Changing a nanobody against a Hepatospora eriocheir trafficking protein particle complex subunit

Target subunit: MKSEIKEFYIVNESGNLIYSKTNKNLSKNDECILASSLTSLYEIAKEVLNSNNNSLFICMKENEISIYRTLTNLTFIFLAEGRVSENYFGKIYKKFSMCVLSNPFYNTNMTCDDFY

Starting nanobody, numbered sequentially along its chain: QVQLVESGGGLVQAGGSLRLSCAASGNISNPLLAGWYRQTPGSQRELVATILSKDHLNAGNTNYVDSVKGRFTISGDNAKNTVYLQMSSLKPEDTAVYYCNLFELRGNEQIIDMYWGQGTQVTVSS

The predicted pose of the binder on its target:
Amino acid sequence: MKSEIKEFYIVNESGNLIYSKTNKNLSKNDECILASSLTSLYEIAKEVLNSNNNSLFICMKENEISIYRTLTNLTFIFLAEGRVSENYFGKIYKKFSMCVLSNPFYNTNMTCDDFY
Amino acid sequence: QVQLVESGGGLVQAGGSLRLSCAASGNISNPLLAGWYRQTPGSQRELVATILSKDHLNAGNTNYVDSVKGRFTISGDNAKNTVYLQMSSLKPEDTAVYYCNLFELRGNEQIIDMYWGQGTQVTVSS
Repeated sequence: MKSEIKEFYIVNESGNLIYSKTNKNLSKNDECILASSLTSLYEIAKEVLNSNNNSLFICMKENEISIYRTLTNLTFIFLAEGRVSENYFGKIYKKFSMCVLSNPFYNTNMTCDDFY
Repeated sequence: QVQLVESGGGLVQAGGSLRLSCAASGNISNPLLAGWYRQTPGSQRELVATILSKDHLNAGNTNYVDSVKGRFTISGDNAKNTVYLQMSSLKPEDTAVYYCNLFELRGNEQIIDMYWGQGTQVTVSS
């Protein structure tokens, strides 16, 4: 069965939310708090693990959050019923990279929105 | 197998105060993040406050949504495996079922387990 992404967020190296795709009716501030909380959780987990792995997975009752950190310290956060694989993240990151080539202001105002 | 039990809810008049407790049972090795959420009938569960684990607890390790800033305080007691939500200056719009959650690192894996409590009702009368 193919996992369908329910929510998707991109957080930049400064901790700012630069992209969100969700069916929740959250205010901008609430989205920023969510993104900050998940990014902090990633950083603490990596400190405890003393690990260089670029991924972290949060197992919940019906869903799983998959977090991927790039070499440029961008954080990609996915909510789905199953785990978003490294291969699938790679496809999304390729589309993100093409969007960045076409928008020099991506870090403050992401305009590309067809990642999957 | 971690279990979370909330307590301290009840009926209170507007302007009053309550202190919610979330006690964790079972073996907790690597707690990372705890939070309080609330839900009214017909709505999705919304975030209220978060606090980082004991290894990172200091004055700057809490977050609050705007609607509760200055009125609610989240805190932890690592010795009791308990997280608190001190609520003051309560308003009727704070009426909800309050839930706590906990994120725990699974051993040496790149995996975090998230647990919910059963909820405690808070009712603020005008």

Every structure and binding outcome here is a computed prediction, not a measurement.

1. The starting nanobody is the first template. In its CDR3, I112 packs against target L41, L56 and I58, both I112 and M114 form backbone hydrogen bonds with the target's F57–C59 strand, and R106 and I111 only graze the target. Could R106F, I111D, I112T and M114H loosen the predicted grip? Result: Yes, greatly. No reliable pose emerges. Polar threonine may suit this greasy patch poorly, though any of the four changes could be responsible.

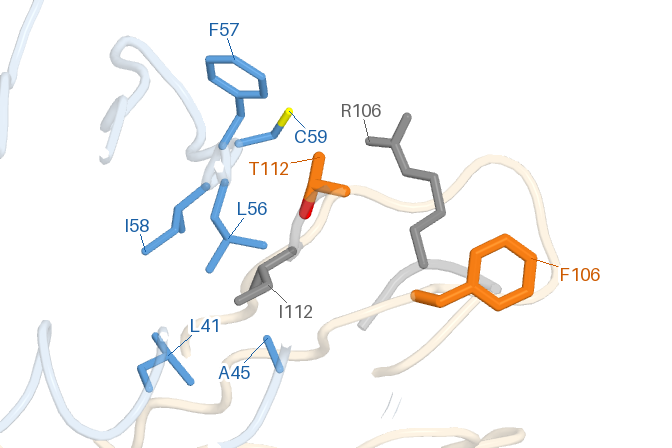
I112T and R106F overlaid on the template's pose near target L41 and L56–C59, with old side chains gray, new ones orange and target residues blue. In every panel, a dashed line is a polar contact in that particular model; the discussion ignores those that don't recur across predictions.

2. Binder F103 rests on target L41 and I58, while binder E109 brushes target L49. How does a design with F103L and E109P stack up against the template? Result: Behind it in predicted binding. The pose shifts, and the smaller leucine keeps target L41 but loses I58. Proline adds little contact and may constrain CDR3 unhelpfully.

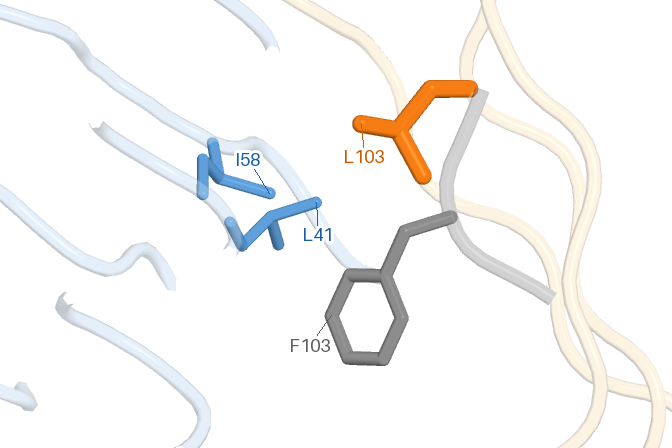
F103L beside target L41 and I58.

3. Binder L32, in CDR1, packs against target L41 and A45, and binder R106 grazes target C59. Do L32F and R106W improve predicted affinity? Result: No, it drops sharply. The complex cannot be modelled with confidence, so no contacts show which bulky ring might be the trouble.

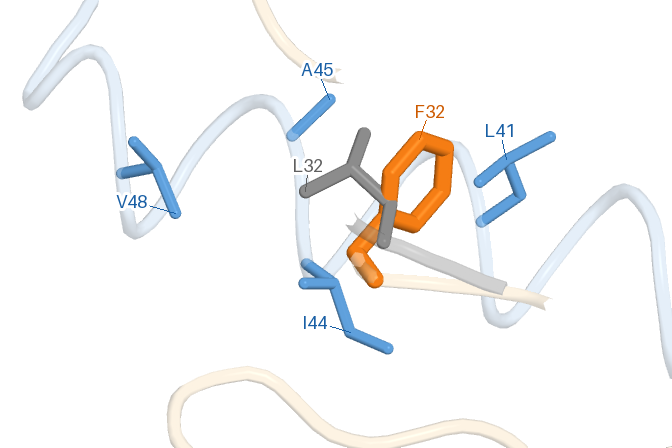
L32F overlaid on the template's pose near target L41, I44, A45 and V48.

4. Binder L33 leans on target L41, and binder R106 has only its light touch on target C59. Should you prioritize L33Y with R106W? Result: No, predicted binding falls steeply. Again there is no dependable pose. Replacing R106 is common to all three designs without one, which casts suspicion on it without isolating it.

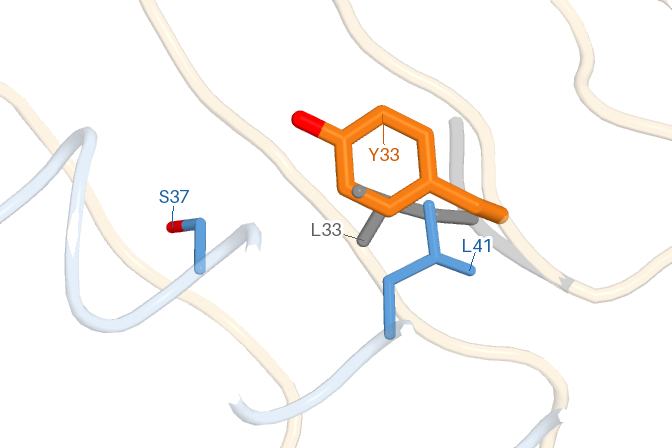
L33Y beside target S37 and L41.

5. Binder L52, in CDR2, packs against target I44. Binder Q110 hydrogen-bonds to target K46 and S51, touches N53 and pairs its backbone with F57. Do L52R and Q110N impair predicted binding? Result: No, they improve it, and this design becomes the template. Arginine keeps target I44 and adds a salt bridge to E47. The shorter asparagine trades the K46 and S51 bonds for one to target N53, packs on L56 and retains the backbone pairing. Either new polar link could explain the gain.

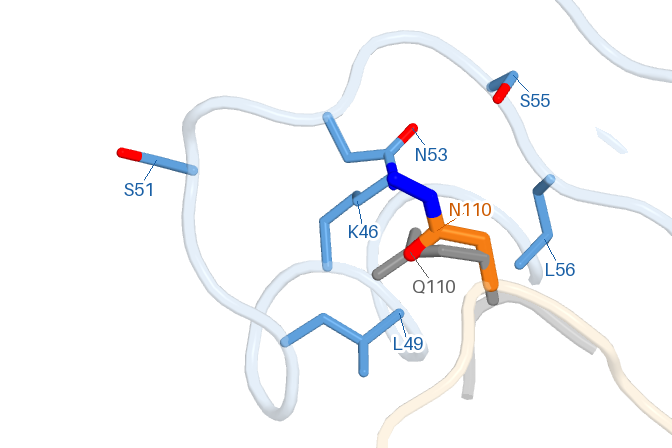
Q110N among target K46, S51, N53 and L56.

6. Binder F103 and I112 both contact target L41 and I58, and I112 also reaches target L56. Could F103L and I112V cost some of the predicted grip? Result: No, it stays about the same, and the template stands. Leucine keeps target L41, valine keeps I58 and the backbone bonds, and binder M114 picks up target I58, perhaps offsetting the lost packing.

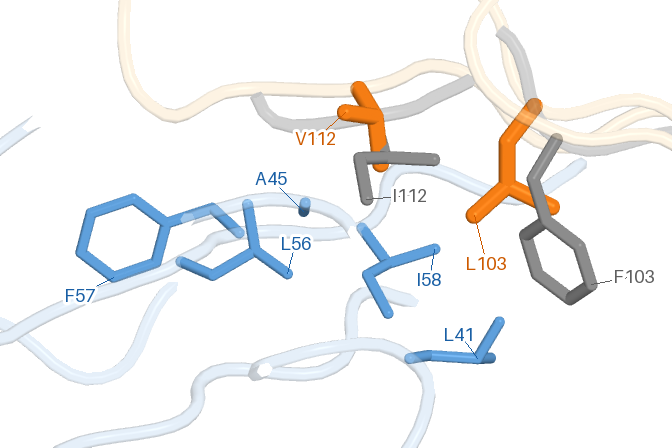
I112V and F103L near target L41, L56 and I58.

7. Binder L33 now packs on target L41 and I44, and binder N110 bonds to target N53 and F57. Binder E109 and D113 skim target L49 and C59, respectively. How does a design with L33F, E109Y, N110I and D113I compare? Result: Far behind the template in predicted binding. No trustworthy pose is found. Isoleucine cannot make asparagine's side-chain hydrogen bond, one possible cause among several.

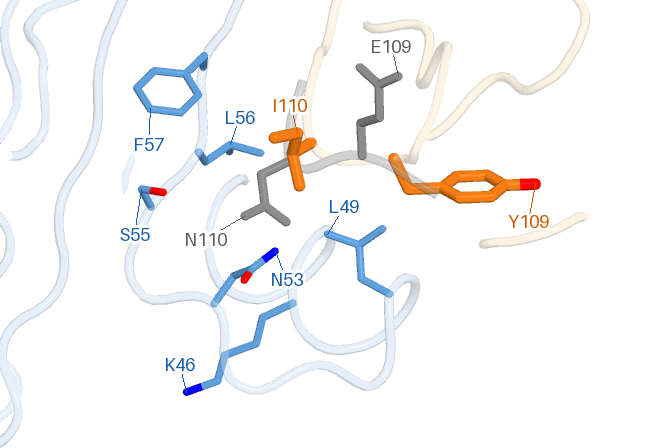
N110I and E109Y near target L49, N53 and F57.

8. Binder L32 sits against target I44 and A45, while binder D113 scarcely meets target C59. Do L32F and D113L raise predicted affinity? Result: No, it holds steady, and neither is kept. The ring packs on target A45 and V48, and the new leucine remains peripheral. Phenylalanine evidently can fit here, pointing to R106W as the likelier problem in design 3, though the templates differ.

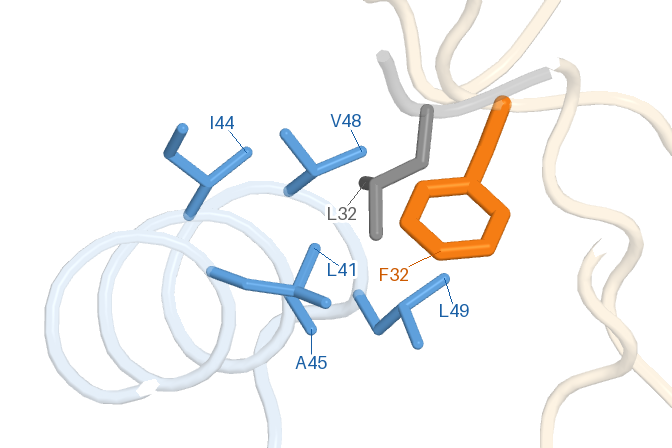
L32F near target I44, A45 and V48.

9. Binder S29 has no lasting contact, and binder N108 brushes target L49. Binder F103 packs on target L41 and I58, and binder I111 on target F57 and R83. Should you prioritize S29D, F103L, N108G and I111Y? Result: No, predicted binding falls heavily. Tyrosine adds target C59 and a hydrogen bond to E64, while binder positions 103 and 112 lose target I58 and L41, respectively. Design 6 tolerates those same losses, so the contacts leave this drop unexplained.

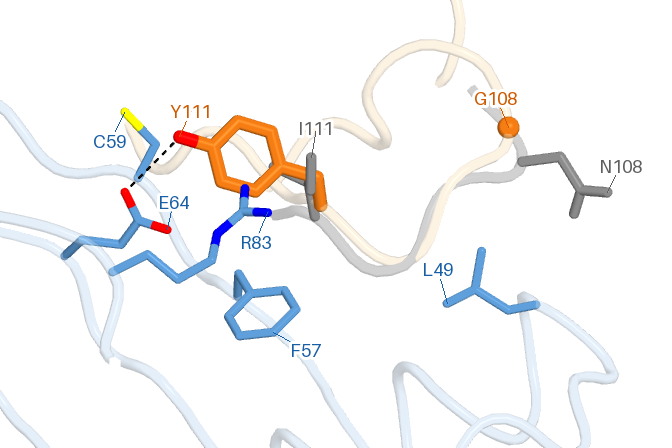
I111Y and N108G near target L49, F57, E64 and R83.

10. Binder L33 spans target L41 and I44, and binder R106 grazes target C59. Do L33I and R106H impair predicted binding? Result: Yes, severely. Isoleucine holds only target L41, histidine makes no stable contact, and binder I111 loses target F57. Leucine's shape may matter, or arginine may support CDR3 in a way its contacts do not reveal.

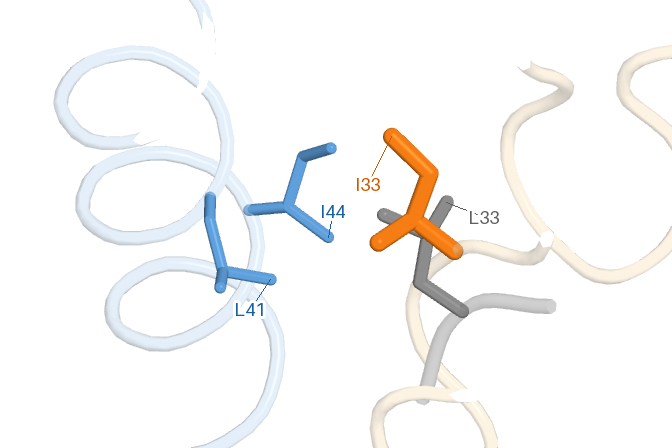
L33I beside target L41 and I44.

11. Binder L33 covers target L41 and I44, binder L105 covers target V48 and L49, and binder N108 and D113 lie at the fringe. Could L33Y, L105G, N108R and D113R weaken the predicted grip? Result: Yes, it loosens. The pose moves, tyrosine swaps target L41 for E43, and positions 105 and 108 lose contact. Glycine has no side chain to cover the target's hydrophobic helix, which probably contributes.

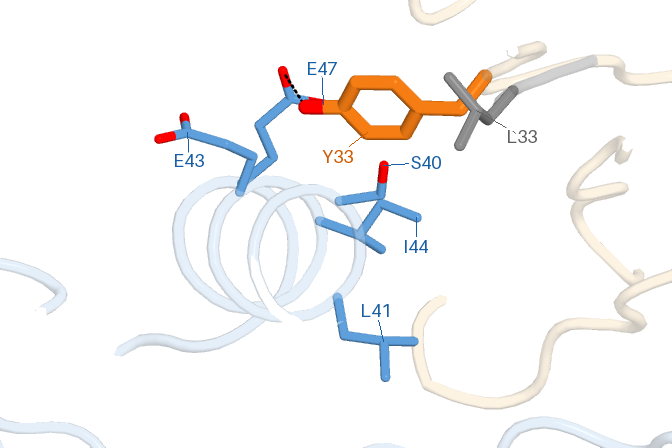
L33Y near target L41, E43 and I44.

12. Binder L32 touches target I44 and A45, binder I111 touches target F57 and R83, and binder R106 and N108 make only glancing contact. How do L32F, R106V, N108L and I111Y together measure up? Result: Far behind the template in predicted binding. The pose is too uncertain to interpret, although R106V and I111Y both alter positions involved in earlier large losses.

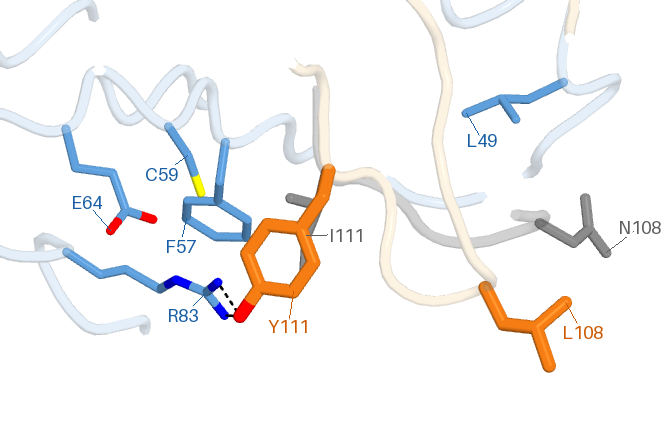
I111Y and N108L near target L49, F57 and R83.

13. Binder L105 packs against target V48 and L49, and binder N108 skims target L49. Do L105R and N108S improve predicted affinity? Result: No, it is essentially unchanged, so the template stays. Arginine still packs on target V48, presumably through its long carbon stem, and serine makes no steady contact. In a shifted pose, binder Y37 bonds to target S40 and binder R52 pairs with target E43, which may balance lost packing.

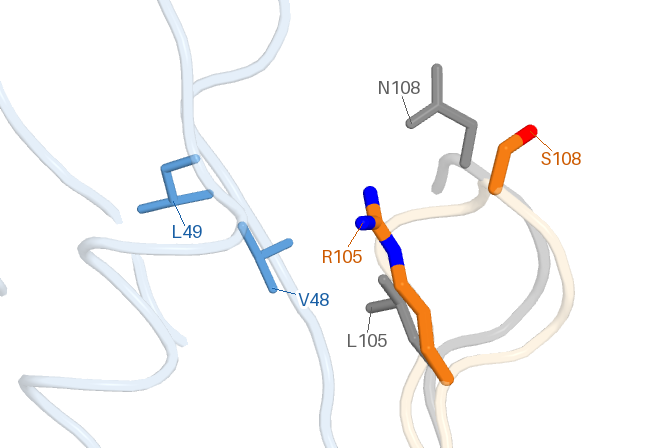
L105R and N108S beside target V48 and L49.

14. Binder R52 forms the salt bridge to target E47, and binder E109 brushes target L49. Binder F103 packs on target L41 and I58, and binder I111 on target F57 and R83. Should you prioritize R52L, F103L, E109D and I111L? Result: No, predicted binding falls a long way. Position 103 keeps both partners, but the salt bridge vanishes and position 111 loses target R83. This fits a useful role for binder R52, without proving it.

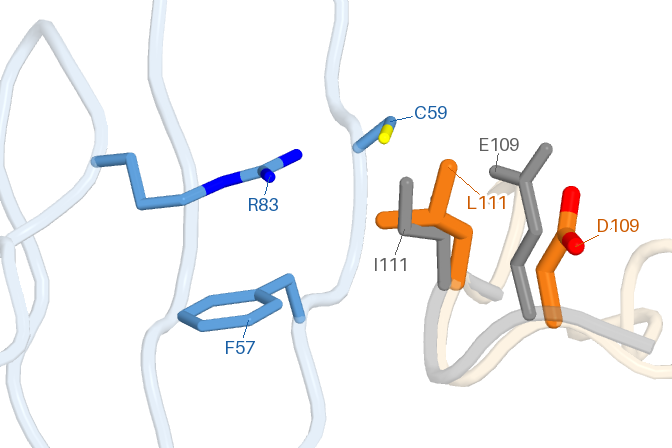
I111L and E109D near target F57, C59 and R83.

15. Binder L105 lies on target V48 and L49, and binder I112 on target L41, L56 and I58. Do L105R and I112V impair predicted binding? Result: No, they improve it, giving a new template. Arginine holds target V48, while valine gives up L41 but keeps L56, I58 and the backbone bonds. The nanobody resettles, bringing its L33 and Y37 onto target S40. Each change is neutral with a different partner in designs 6 and 13, so the gain may depend on the combination.

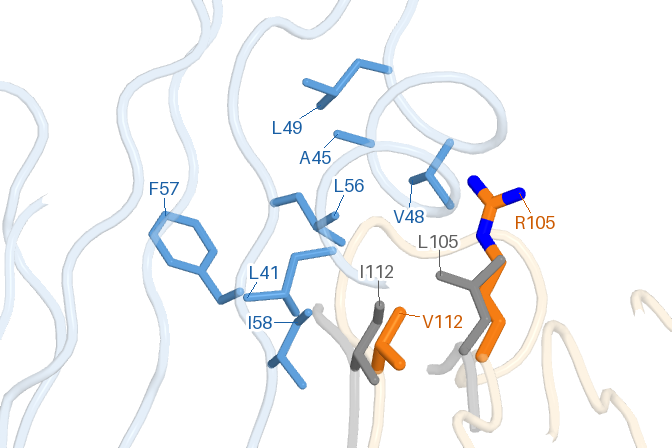
I112V and L105R near target L41, V48, L56 and I58.

16. Binder H56, in CDR2, has no steady contact, and binder I111 now only skims the target around F57 and R83. Could H56L and I111V cost any predicted grip? Result: No, it stays much as before, and the template is retained. Neither position gains a contact, probably explaining the indifference, although binder Y37 adds a hydrogen bond to target S37.

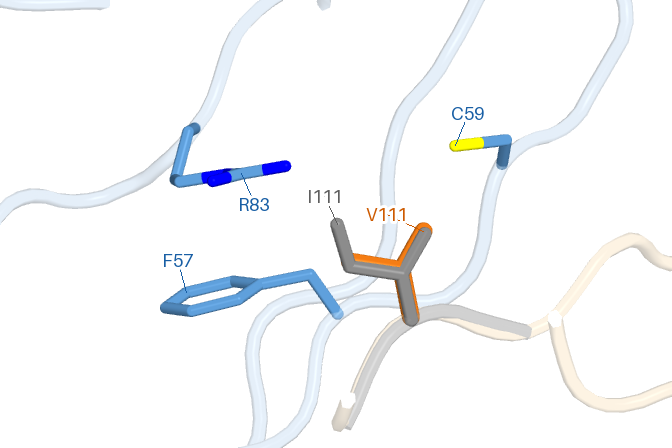
I111V near target F57, C59 and R83.

17. Binder H56 and L57 make no lasting contact, binder I111 skims target F57 and its neighbours, and binder F103 now touches target S40, L41, I44 and I58. How does a design with H56L, L57D, F103L and I111V stack up? Result: Ahead in predicted binding, so it becomes the template. The pose shifts: binder L103 touches only target L41, binder V111 packs on target F57, and binder L32 reaches target V48 and L49. Neither CDR2 change makes contact. Comparison with design 16 implicates L57D, F103L or both, with the smaller leucine perhaps letting this template reseat.

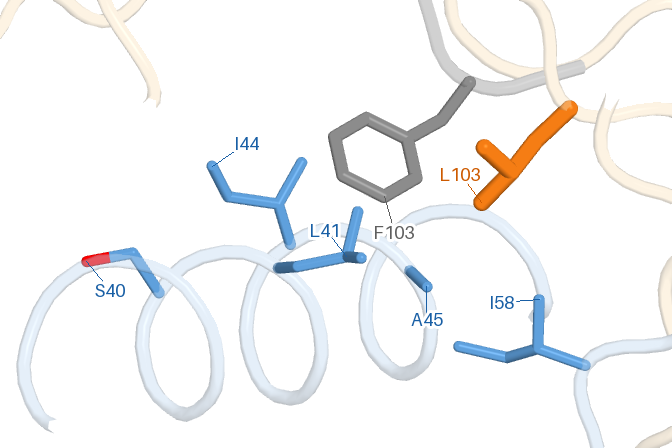
F103L near target S40, L41, I44 and I58.

18. Binder N110 now hydrogen-bonds to target S55, and binder V112 nestles against target L49, L56 and I58. Both pair their backbones with the target strand. Do N110V and V112R improve predicted affinity? Result: No, it plummets, and the template stays. No credible pose remains. Valine removes a polar side chain and arginine brings charge to a hydrophobic patch, so either could disrupt the pairing.

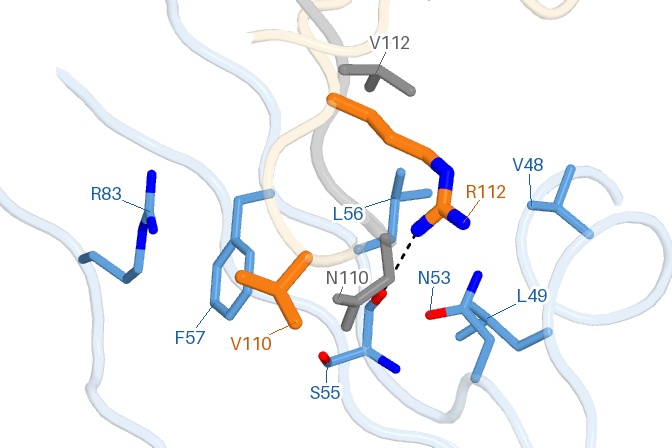
N110V and V112R near target L49, S55, L56 and F57.

Design 17 is the best overall, with a confidently modelled interface and far better predicted binding than the start. It carries L52R, H56L, L57D, F103L, L105R, Q110N, I111V and I112V.

Final nanobody: QVQLVESGGGLVQAGGSLRLSCAASGNISNPLLAGWYRQTPGSQRELVATIRSKDLDNAGNTNYVDSVKGRFTISGDNAKNTVYLQMSSLKPEDTAVYYCNLLERRGNENVVDMYWGQGTQVTVSS

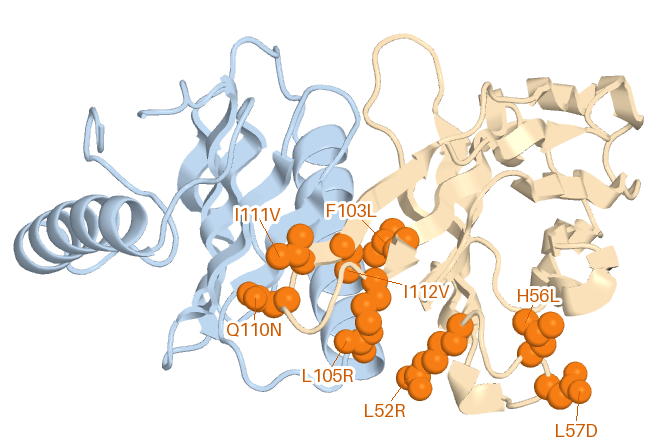
The final complex, with the target pale blue, the binder pale orange and side chains that differ from the start as orange spheres.

For this target, the predictions favor a CDR3 whose positions 110, 112 and 114 pair backbones with target F57 and C59. They favor polar asparagine at binder 110, small hydrophobic side chains at 111 and 112, and methionine at 114 against target I58 and M60.

Along the target's L41–L49 helix, the modelled preference is for leucines at binder 32 and 33, leucine or phenylalanine at 103 depending on the pose, a long side chain such as arginine at 105, and arginine at 52 facing target E47. The framework contributes too, with binder S43, Q44, E46 and L47 meeting the target between K24 and S37.

The predictions argue against hydrophobic replacements at binder 110, polar or charged ones at 112, tyrosine at 111, and replacing L33 or R106, even though R106 ends up near the like charge of target R83. All these changes come with others, so treat them as cautions rather than isolated effects.